The target is the polymerase nucleotidyl transferase domain-containing protein from bacterium BMS3Abin04.

Target sequence: MVTRETRLIIKKYILELEKNGLEISKVFLFGSHAYGTPSKDSDIDLLIISPQFDSKDREKYSAILWMATETVDYLIEPIGVGENFFNSNEFSPLLDLVKAKGLEIAA

Starting nanobody, numbered sequentially along the chain: QVQLQESGGGLVQAGGSLRLSCAASGSIFSTFMVGWYRQAPGKQRELVAVIRKSNTYYADSVKGRFTISRDNAKNTVYLQMDSLRPEDTAVYYCNAFDVVLGGANYWGQGTQVTVSS

Backbone model:
Amino acid sequence: MVTRETRLIIKKYILELEKNGLEISKVFLFGSHAYGTPSKDSDIDLLIISPQFDSKDREKYSAILWMATETVDYLIEPIGVGENFFNSNEFSPLLDLVKAKGLEIAA
Amino acid sequence: QVQLQESGGGLVQAGGSLRLSCAASGSIFSTFMVGWYRQAPGKQRELVAVIRKSNTYYADSVKGRFTISRDNAKNTVYLQMDSLRPEDTAVYYCNAFDVVLGGANYWGQGTQVTVSS
């Protein structure tokens, strides 16, 4: 069960990303906060889906992901993935784990 | 470019153990999410275990019997498989996903595990 505090942190992070120009399609929480027993020091593992990660400028948008953790909460561990890869039929440990155990975060 | 090499497969009696290795060349594993998959004859490839940093995940069918681990100095990920059952018989594949670049996906060639009753 995701705590209220963790949900508020994630929502602040999403707002910070959008404020900095990231176009967010979907956000998933995975890792111990989604399906484990998190401690105070557990990373908040987030998968961020954005069409901007399909573009030539993906490094710019990846930098936004990490800069926003400094503003919101350093425990956030973001991974950015494009819509094309997310919607592909490729097997991936990230996508398969998120599909099996991840929690989609409502905007 | 990353190249992955699985090893450690073979024939083992039910109740036995095997340790699979996935060694990487060309880049370091420390920034990758690494998973073991398996594919039994006539079945789809399925995720077995995942490791990223110190975080691990296991499919329900193997939880408590299999242990994934990583040795960053050797650039190698292991799958310790204990209490093996005939239904664990499959080709086991290693996959590495580059979480920093967000889309680079690498596969090994697979290693056969056969568990006899």
């Amino acid at each position: 069960m995701v705590t209220r505090e963790t949900r508020l942190i994630i929502k602040k992070y999403i707002l910070e990303l959008e404020k900095n120009g990231l176009e967010i399609s979907k956000v998933f929480l995975f890792g111990s906060h989604a399906y484990g027993t998190p401690s105070k020091d557990s990373d908040i593992d987030l998968l961020i889906i954005s069409p901007q990660f399909d573009s030539k400028d993906r490094e710019k948008y990846s930098a936004i992901l990490w800069m926003a953790t400094e503003t919101v909460d350093y425990l956030i561990e973001p991974i950015g993935v494009g819509e094309n890869f997310f919607n592909s039929n490729e097997f991936s440990p990230l996508l398969d784990l998120v599909k099996a155990k991840g929690l989609e975060i409502a905007a | 470019q990353v190249q992955l090499q699985e090893s450690g497969g073979g024939l083992v009696q039910a109740g036995g153990s095997l340790r699979l290795s996935c060694a990487a060349s060309g880049s370091i594993f420390s920034t990758f999410m690494v998973g073991w998959y398996r594919q039994a004859p006539g079945k789809q490839r399925e995720l077995v275990a995942v490791i990223r940093k110190s975080n691990t995940y296991y499919a329900d069918s193997v939880k408590g019997r299999f242990t994934i681990s990583r040795d960053n100095a050797k650039n190698t990920v292991y799958l310790q498989m204990d209490s093996l059952r005939p239904e664990d018989t499959a080709v086991y594949y290693c996959n590495a996903f580059d979480v920093v670049l967000g889309g680079a996906n690498y596969w090994g060639q697979g290693t056969q595990v056969t568990v006899s009753s």

All structures and binding effects described here were computed by a structure prediction model, and none was measured in a laboratory.

Candidate 1, N55K+L101W, was predicted to be neutral. In the binder's CDR2, Asn55 had only grazed target Asp45, whereas lysine formed salt bridges with target Asp43, Asp45 and Glu77. Binder Arg52 lost its own bridge to Asp45, so the two cations may have competed for one acidic patch. In CDR3, Trp101 kept the backbone hydrogen bond to target Arg58 and added packing on target Glu59. Neither replacement was kept.

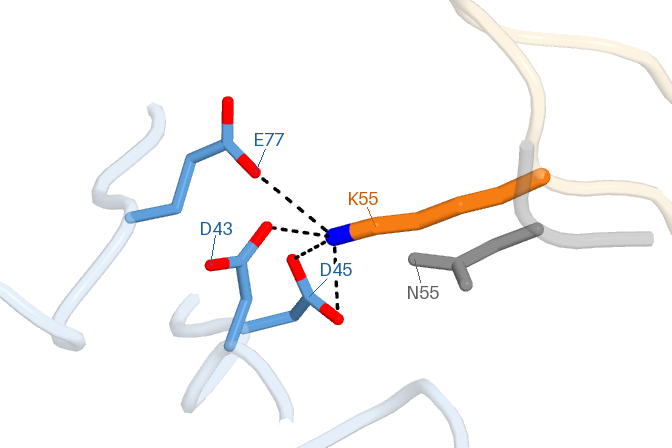
N55K beside target Asp43, Asp45 and Glu77, with the old side chain gray, the new one orange and target residues blue. These views use one predicted model apiece and draw its polar contacts as dashes; the discussion ignores those that don't recur across predictions.

Candidate 2, R52Y+N55I, was favored by the calculation. Position 52 traded its salt bridges with target Asp45 and Glu77 for tyrosine packing on target Ile79, while Ile55 settled against target Phe30, Gly31 and Asp45. Binder Lys53 picked up a bridge to Asp45. The pair probably helped by covering nonpolar surface while leaving a lysine to serve the acids. This became the parent sequence, the running best on which new candidates were built.

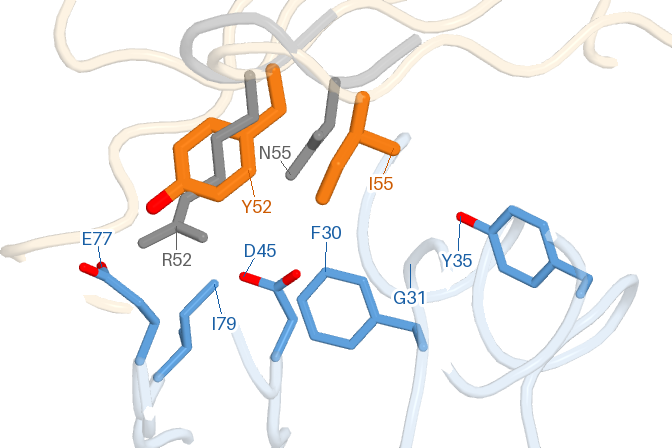
R52Y+N55I with target Phe30, Gly31, Asp45, Glu77 and Ile79.

Candidate 3, K53N+F97Y, was predicted to bind worse and was dropped. Asn53 found no stable partner where lysine had paired with target Asp43 and Asp45. In CDR3, Tyr97 packed on target Phe85, Pro93 and Leu94, just as phenylalanine had. Either the missing charge or a hydroxyl in that greasy patch could have been responsible.

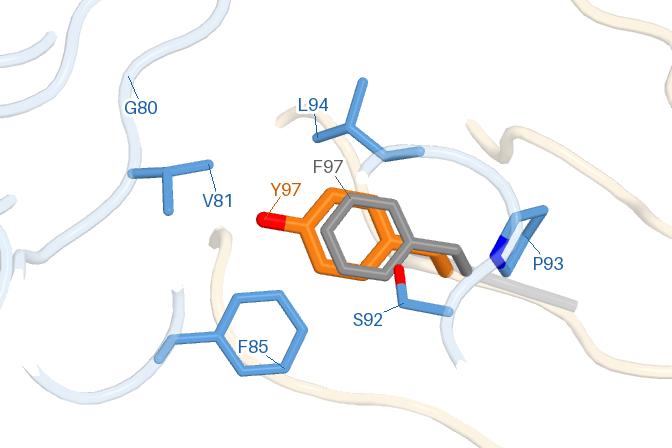
F97Y with target Phe85, Pro93 and Leu94.

Candidate 4, I55L+N105Q, gave a predicted gain and became the parent sequence. Leu55 stayed on target Phe30 and Gly31 but left Asp45. In CDR3, Gln105 kept asparagine's hydrogen bond to the backbone of target Phe91, and its longer side chain also hydrogen bonded to target Glu90 and packed on Ser92. The gain came despite binder Lys53 losing its bridges to target Asp43 and Asp45, suggesting that these were dispensable.

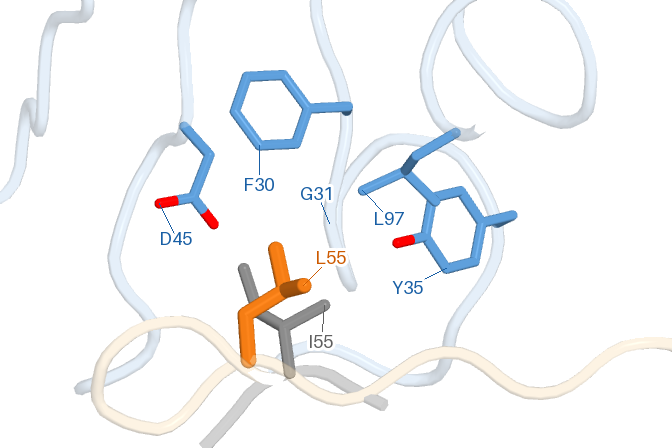
I55L with target Phe30, Gly31 and Asp45.

Candidate 5, N95Y+G102R, was strongly disfavored by the calculation and was discarded. In the parent's CDR3, Asn95 packed on target Pro93 and Gly102 lay lightly against target Arg58 and Gly80. The candidate could not be placed reliably on the target, so its contacts are unknown. Crowding at Pro93 and repulsion from Arg58 are both plausible causes.

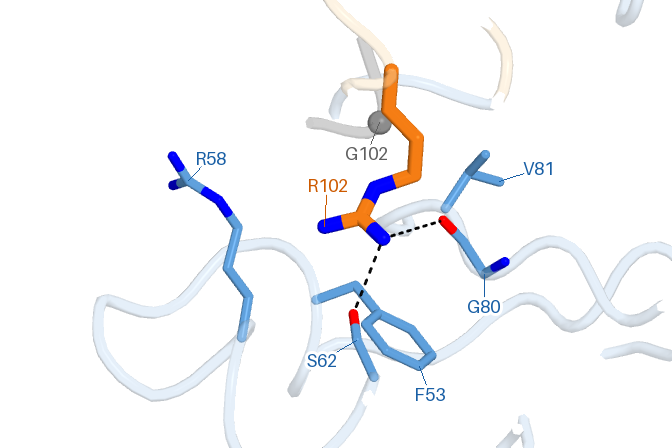
G102R near target Arg58, Gly80 and Val81.

Candidate 6, Y52H+Y57K, was predicted to be highly damaging. The smaller, more polar His52 hardly reached target Ile79. Tyr57, also in CDR2, had rested on target Leu97 and Lys101, whereas lysine lay on target Tyr35 and Leu97. Binder Lys63 also came close to the like charge of target Lys101. Poorer packing and repulsion may both have contributed, and the parent sequence stayed.

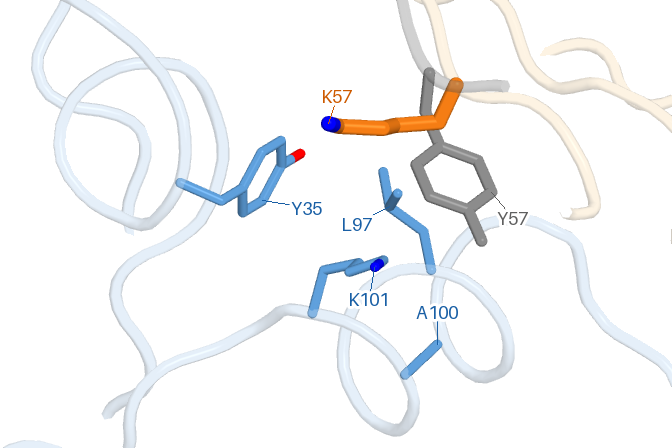
Y57K with target Tyr35, Leu97 and Lys101.

Candidate 7, G35L+V99Y, brought a large predicted loss and was rejected. Gly35 in CDR1 had just brushed target Pro93, and Val99 in CDR3 had packed on target Ile79. No trustworthy binding arrangement emerged. Both replacements add bulk, so there may have been too little room at one or both sites.

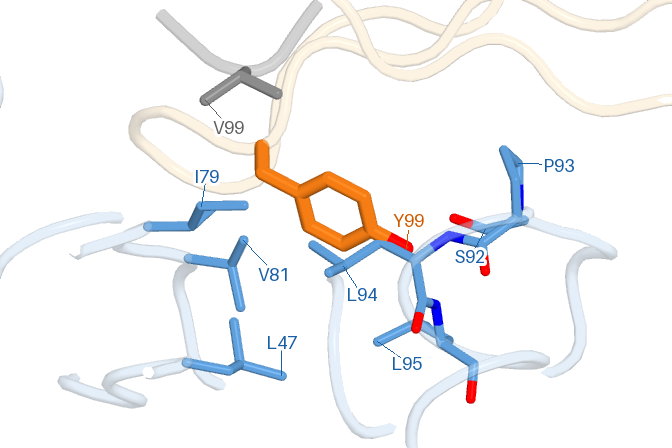
V99Y laid onto the parent's pose, near target Ile79, Val81, Pro93 and Leu94.

Candidate 8, N95Y+Q105L, was predicted to bind far worse and was also set aside. Its placement was too uncertain to read contacts from. Leucine cannot make the side-chain hydrogen bonds that Gln105 offered around target Glu90 and Phe91. N95Y was shared with candidate 5, which casts suspicion on a large ring against target Pro93, though it was never tried alone.

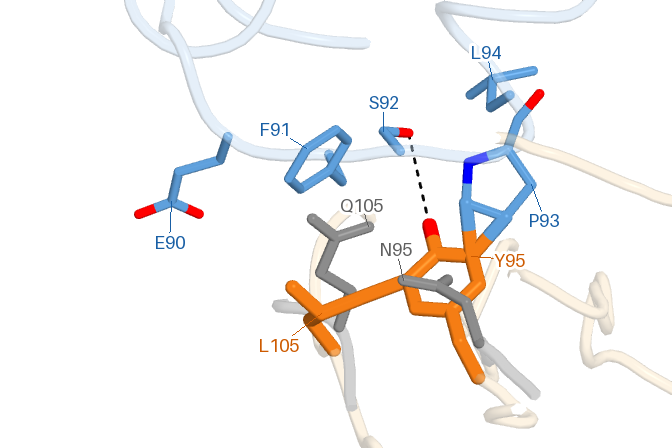
Q105L+N95Y with target Glu90, Phe91, Ser92 and Pro93.

Candidate 9, V99T+G103S, was predicted to be beneficial, and both CDR3 replacements entered the parent sequence. Threonine, similar in shape to valine, preserved the packing on target Ile79. Ser103 packed on target Phe85, which glycine had scarcely met. That closer fit, or a less flexible loop, could explain the gain, but the two replacements were not separated.

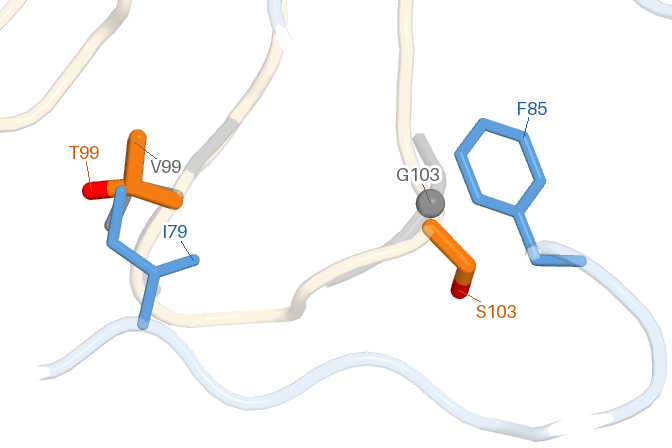
V99T+G103S with target Ile79 and Phe85.

Candidate 10, L55I+L101T, was predicted to be tolerated, without an advantage, and was not kept. Ile55 added target Asp45 to leucine's contacts with Phe30 and Gly31, and Thr101 retained the backbone hydrogen bond to target Arg58. Nearby contacts shifted, including the return of the bridge from binder Lys53 to target Asp43. Either aliphatic side chain seemed to suit position 55, which hints that Gln105 drove the gain in candidate 4.

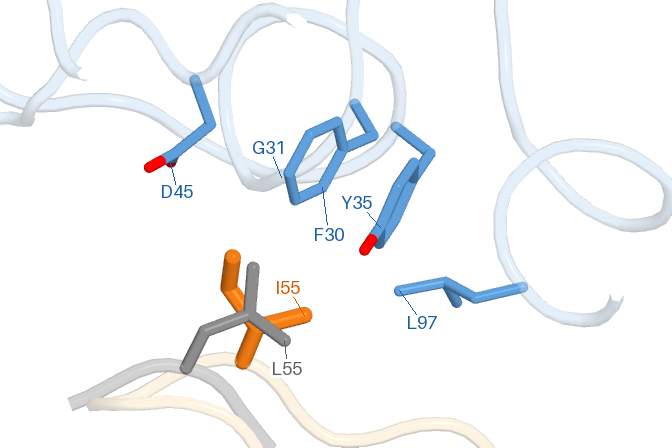
L55I with target Phe30, Gly31 and Asp45.

Candidate 11, M33F+G102V, was predicted to be severely deleterious and was dropped. Met33 in CDR1 had packed on target Phe30, Pro93 and Leu94, and phenylalanine extended this to Ile79 and Leu97. Val102, like glycine, touched the target only lightly. However, binder Tyr52 lost target Ile79, and binder Leu101 lost its hydrogen bond to target Arg58. The added bulk may have pushed these neighbors out of place.

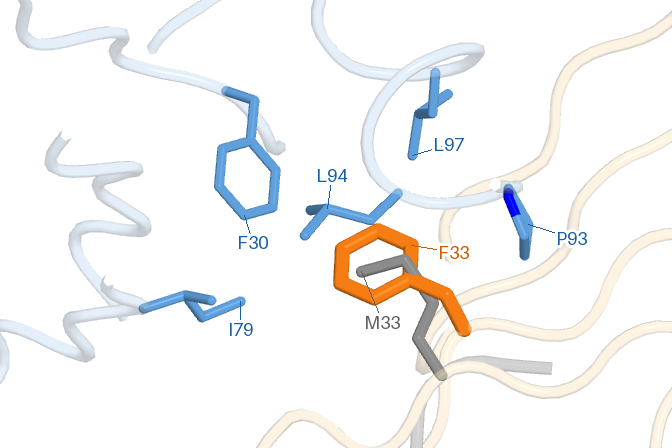
M33F with target Phe30, Ile79, Pro93, Leu94 and Leu97.

Candidate 12, S54E+L101T, made no appreciable predicted difference, so the parent sequence remained. Ser54 in CDR2 had no lasting contact, and glutamate brought a like charge near target Asp43 at no evident cost. Thr101 again held the bond to target Arg58, which runs through the binder's backbone and so needs no particular side chain.

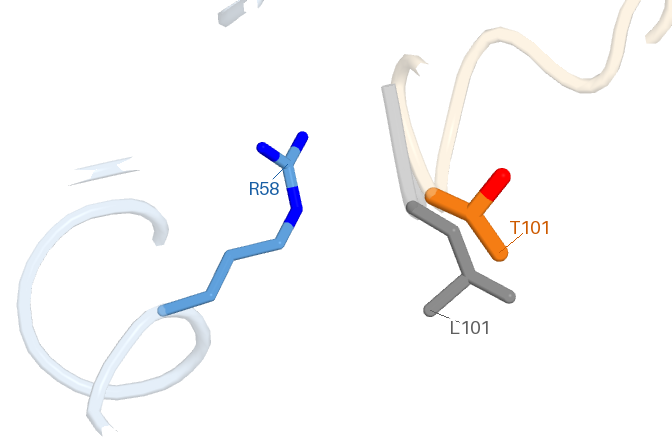
L101T beside target Arg58.

Candidate 13, Y57Q+Q105T, was heavily disfavored by the calculation and went no further. Gln57 lay on target Tyr35 and Leu97, giving up tyrosine's contact with target Lys101. Thr105 still packed on target Phe85 but lost Ser92 and the hydrogen bonds to Glu90 and Phe91, presumably because it was too short. Either loss could have mattered.

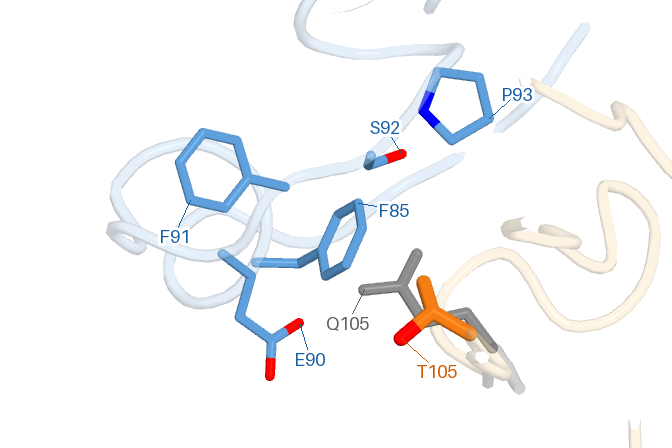
Q105T with target Phe85, Glu90, Phe91 and Ser92.

Candidate 14, Y52I+Y57D, produced a large predicted loss and was rejected. Ile52 made only glancing contact with target Ile79, so being hydrophobic did not appear sufficient. Asp57 kept contact with target Leu97 and Lys101 and added a salt bridge to the latter, but that did not offset the removal of both aromatic rings.

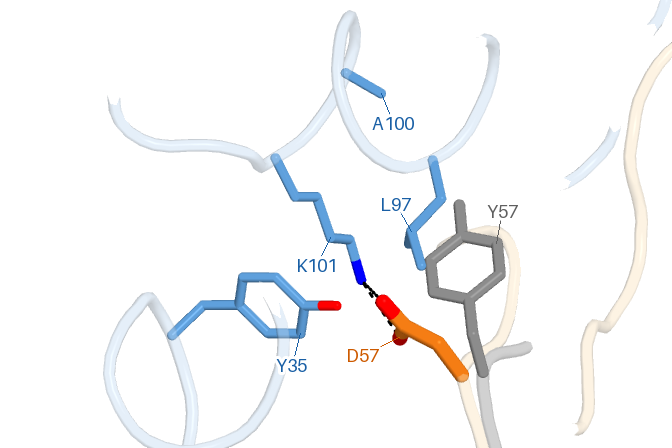
Y57D with target Leu97, Ala100 and Lys101.

Candidate 15, F97S+T99V, was predicted to bind much worse and was discarded. Serine barely reached target Pro93, where Phe97 had covered target Phe85, Pro93 and Leu94. Val99 packed on target Ile79 and also Leu94. Since valine had served in earlier parents, the missing ring at position 97 is the likelier cause.

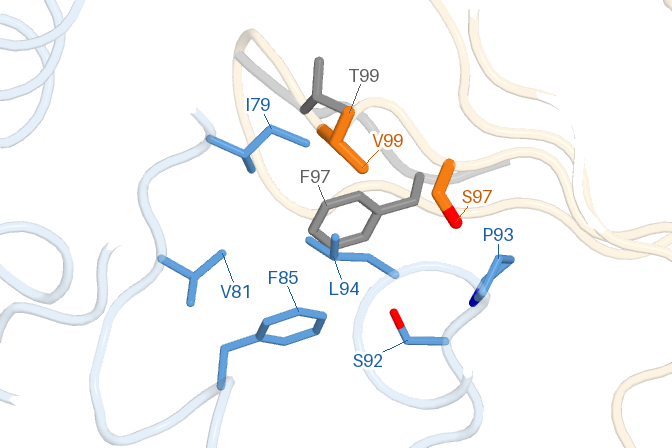
F97S+T99V with target Ile79, Phe85, Pro93 and Leu94.

Candidate 16, L55N+Y57H, was disfavored by the calculation and was not adopted. Asn55 gave up the packing on target Phe30 and Gly31 and only skimmed Asp45, while His57 retained tyrosine's partners, target Leu97 and Lys101. Binder Leu47 lost contact with target Asp96. Binder Lys53 regained its bridges to target Asp43 and Asp45, which apparently could not make up for the poorer packing.

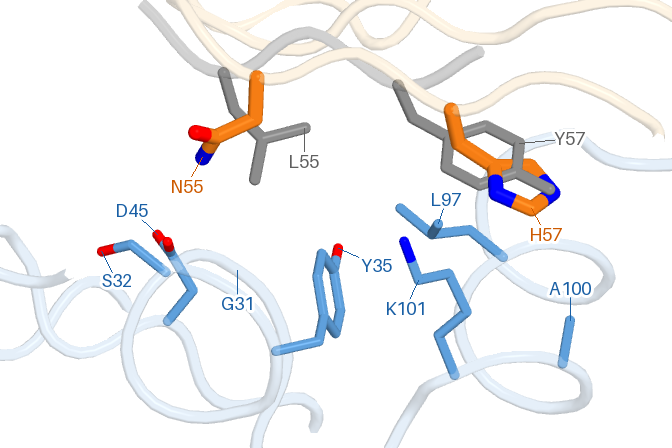
Y57H+L55N with target Gly31, Asp45, Leu97 and Lys101.

Candidate 17, Y52Q+Y57W, was predicted to be very damaging and was dropped. Gln52 had no consistent contact with the target, whereas Trp57 kept target Leu97 and Lys101 and added Tyr35. The loss of Tyr52 from target Ile79 is the more visible defect and fits candidates 6 and 14, although all three also changed position 57.

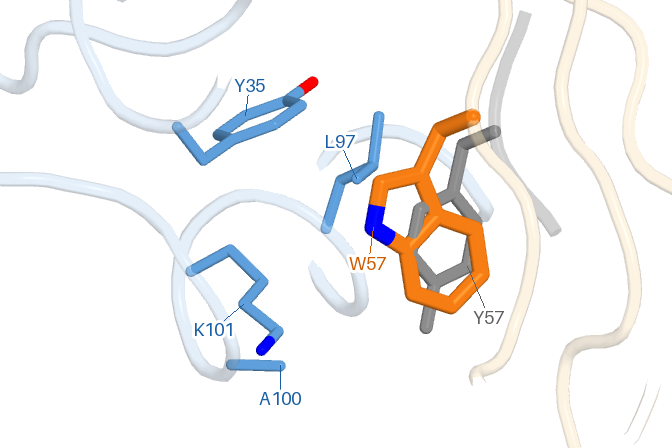
Y57W with target Tyr35, Leu97 and Lys101.

Candidate 18, L101K+G102L, was predicted to be deleterious and was not kept. Leu102 packed on target Phe53, Arg58 and Gly80, in a region that glycine had only brushed, but binder Lys101 lost the backbone hydrogen bond to Arg58. The new positive charge may have been repelled, or replacing glycine may have reshaped the loop.

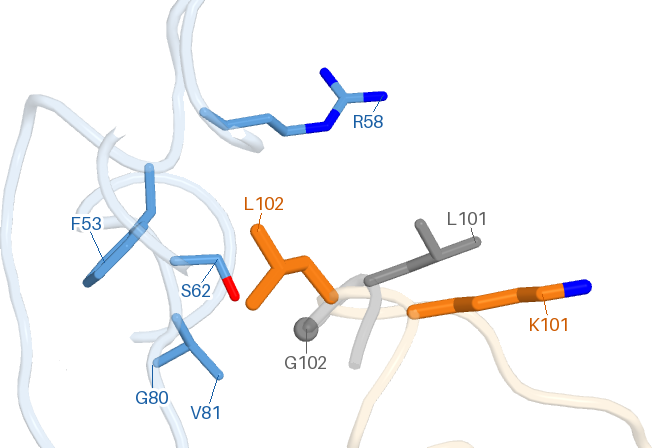
G102L+L101K with target Phe53, Arg58 and Gly80.

The best design overall was candidate 9, carrying R52Y+N55L+V99T+G103S+N105Q relative to the start. It was predicted to bind far better than the starting nanobody, with a confidently modelled interface.

Final sequence: QVQLQESGGGLVQAGGSLRLSCAASGSIFSTFMVGWYRQAPGKQRELVAVIYKSLTYYADSVKGRFTISRDNAKNTVYLQMDSLRPEDTAVYYCNAFDTVLGSAQYWGQGTQVTVSS

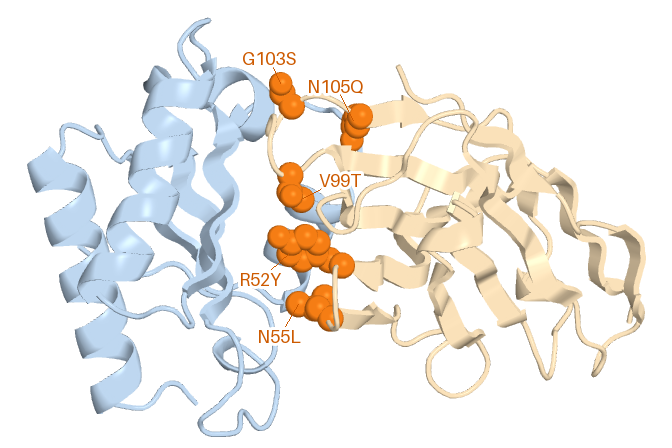
The whole final complex, with the target pale blue, the binder pale orange and side chains that differ from the start as orange spheres.

For this target, the predictions favor close nonpolar packing around target Phe85, Phe91, Pro93 and Leu94. Binder Met33, Val50, Asn95 and Phe97 covered Pro93, while framework residues Tyr37, Arg45 and Trp107 met Phe91. Tyr37 also hydrogen bonded to target Asp96 and the Ser92 backbone. Around this core, the preferred binder residues were Tyr52 and a compact Thr99 on target Ile79, leucine or isoleucine at 55 on Phe30 and Gly31, Tyr57 on Leu97 and Lys101, and Ser103 on Phe85. The favored polar contacts were from binder Gln105 to target Glu90 and Phe91, from Lys53 to Glu77, and from the backbone at 100 and 101 to Arg58.

Because the replacements came in pairs, individual roles remain inferences. The predictions argue against added bulk at binder positions 33, 35, 95, 99 and 102, against removing the rings at 52, 57 and 97, and against losing the long amide at 105. Extra salt bridges were not enough to produce a predicted gain, and did not rescue designs that gave up packing.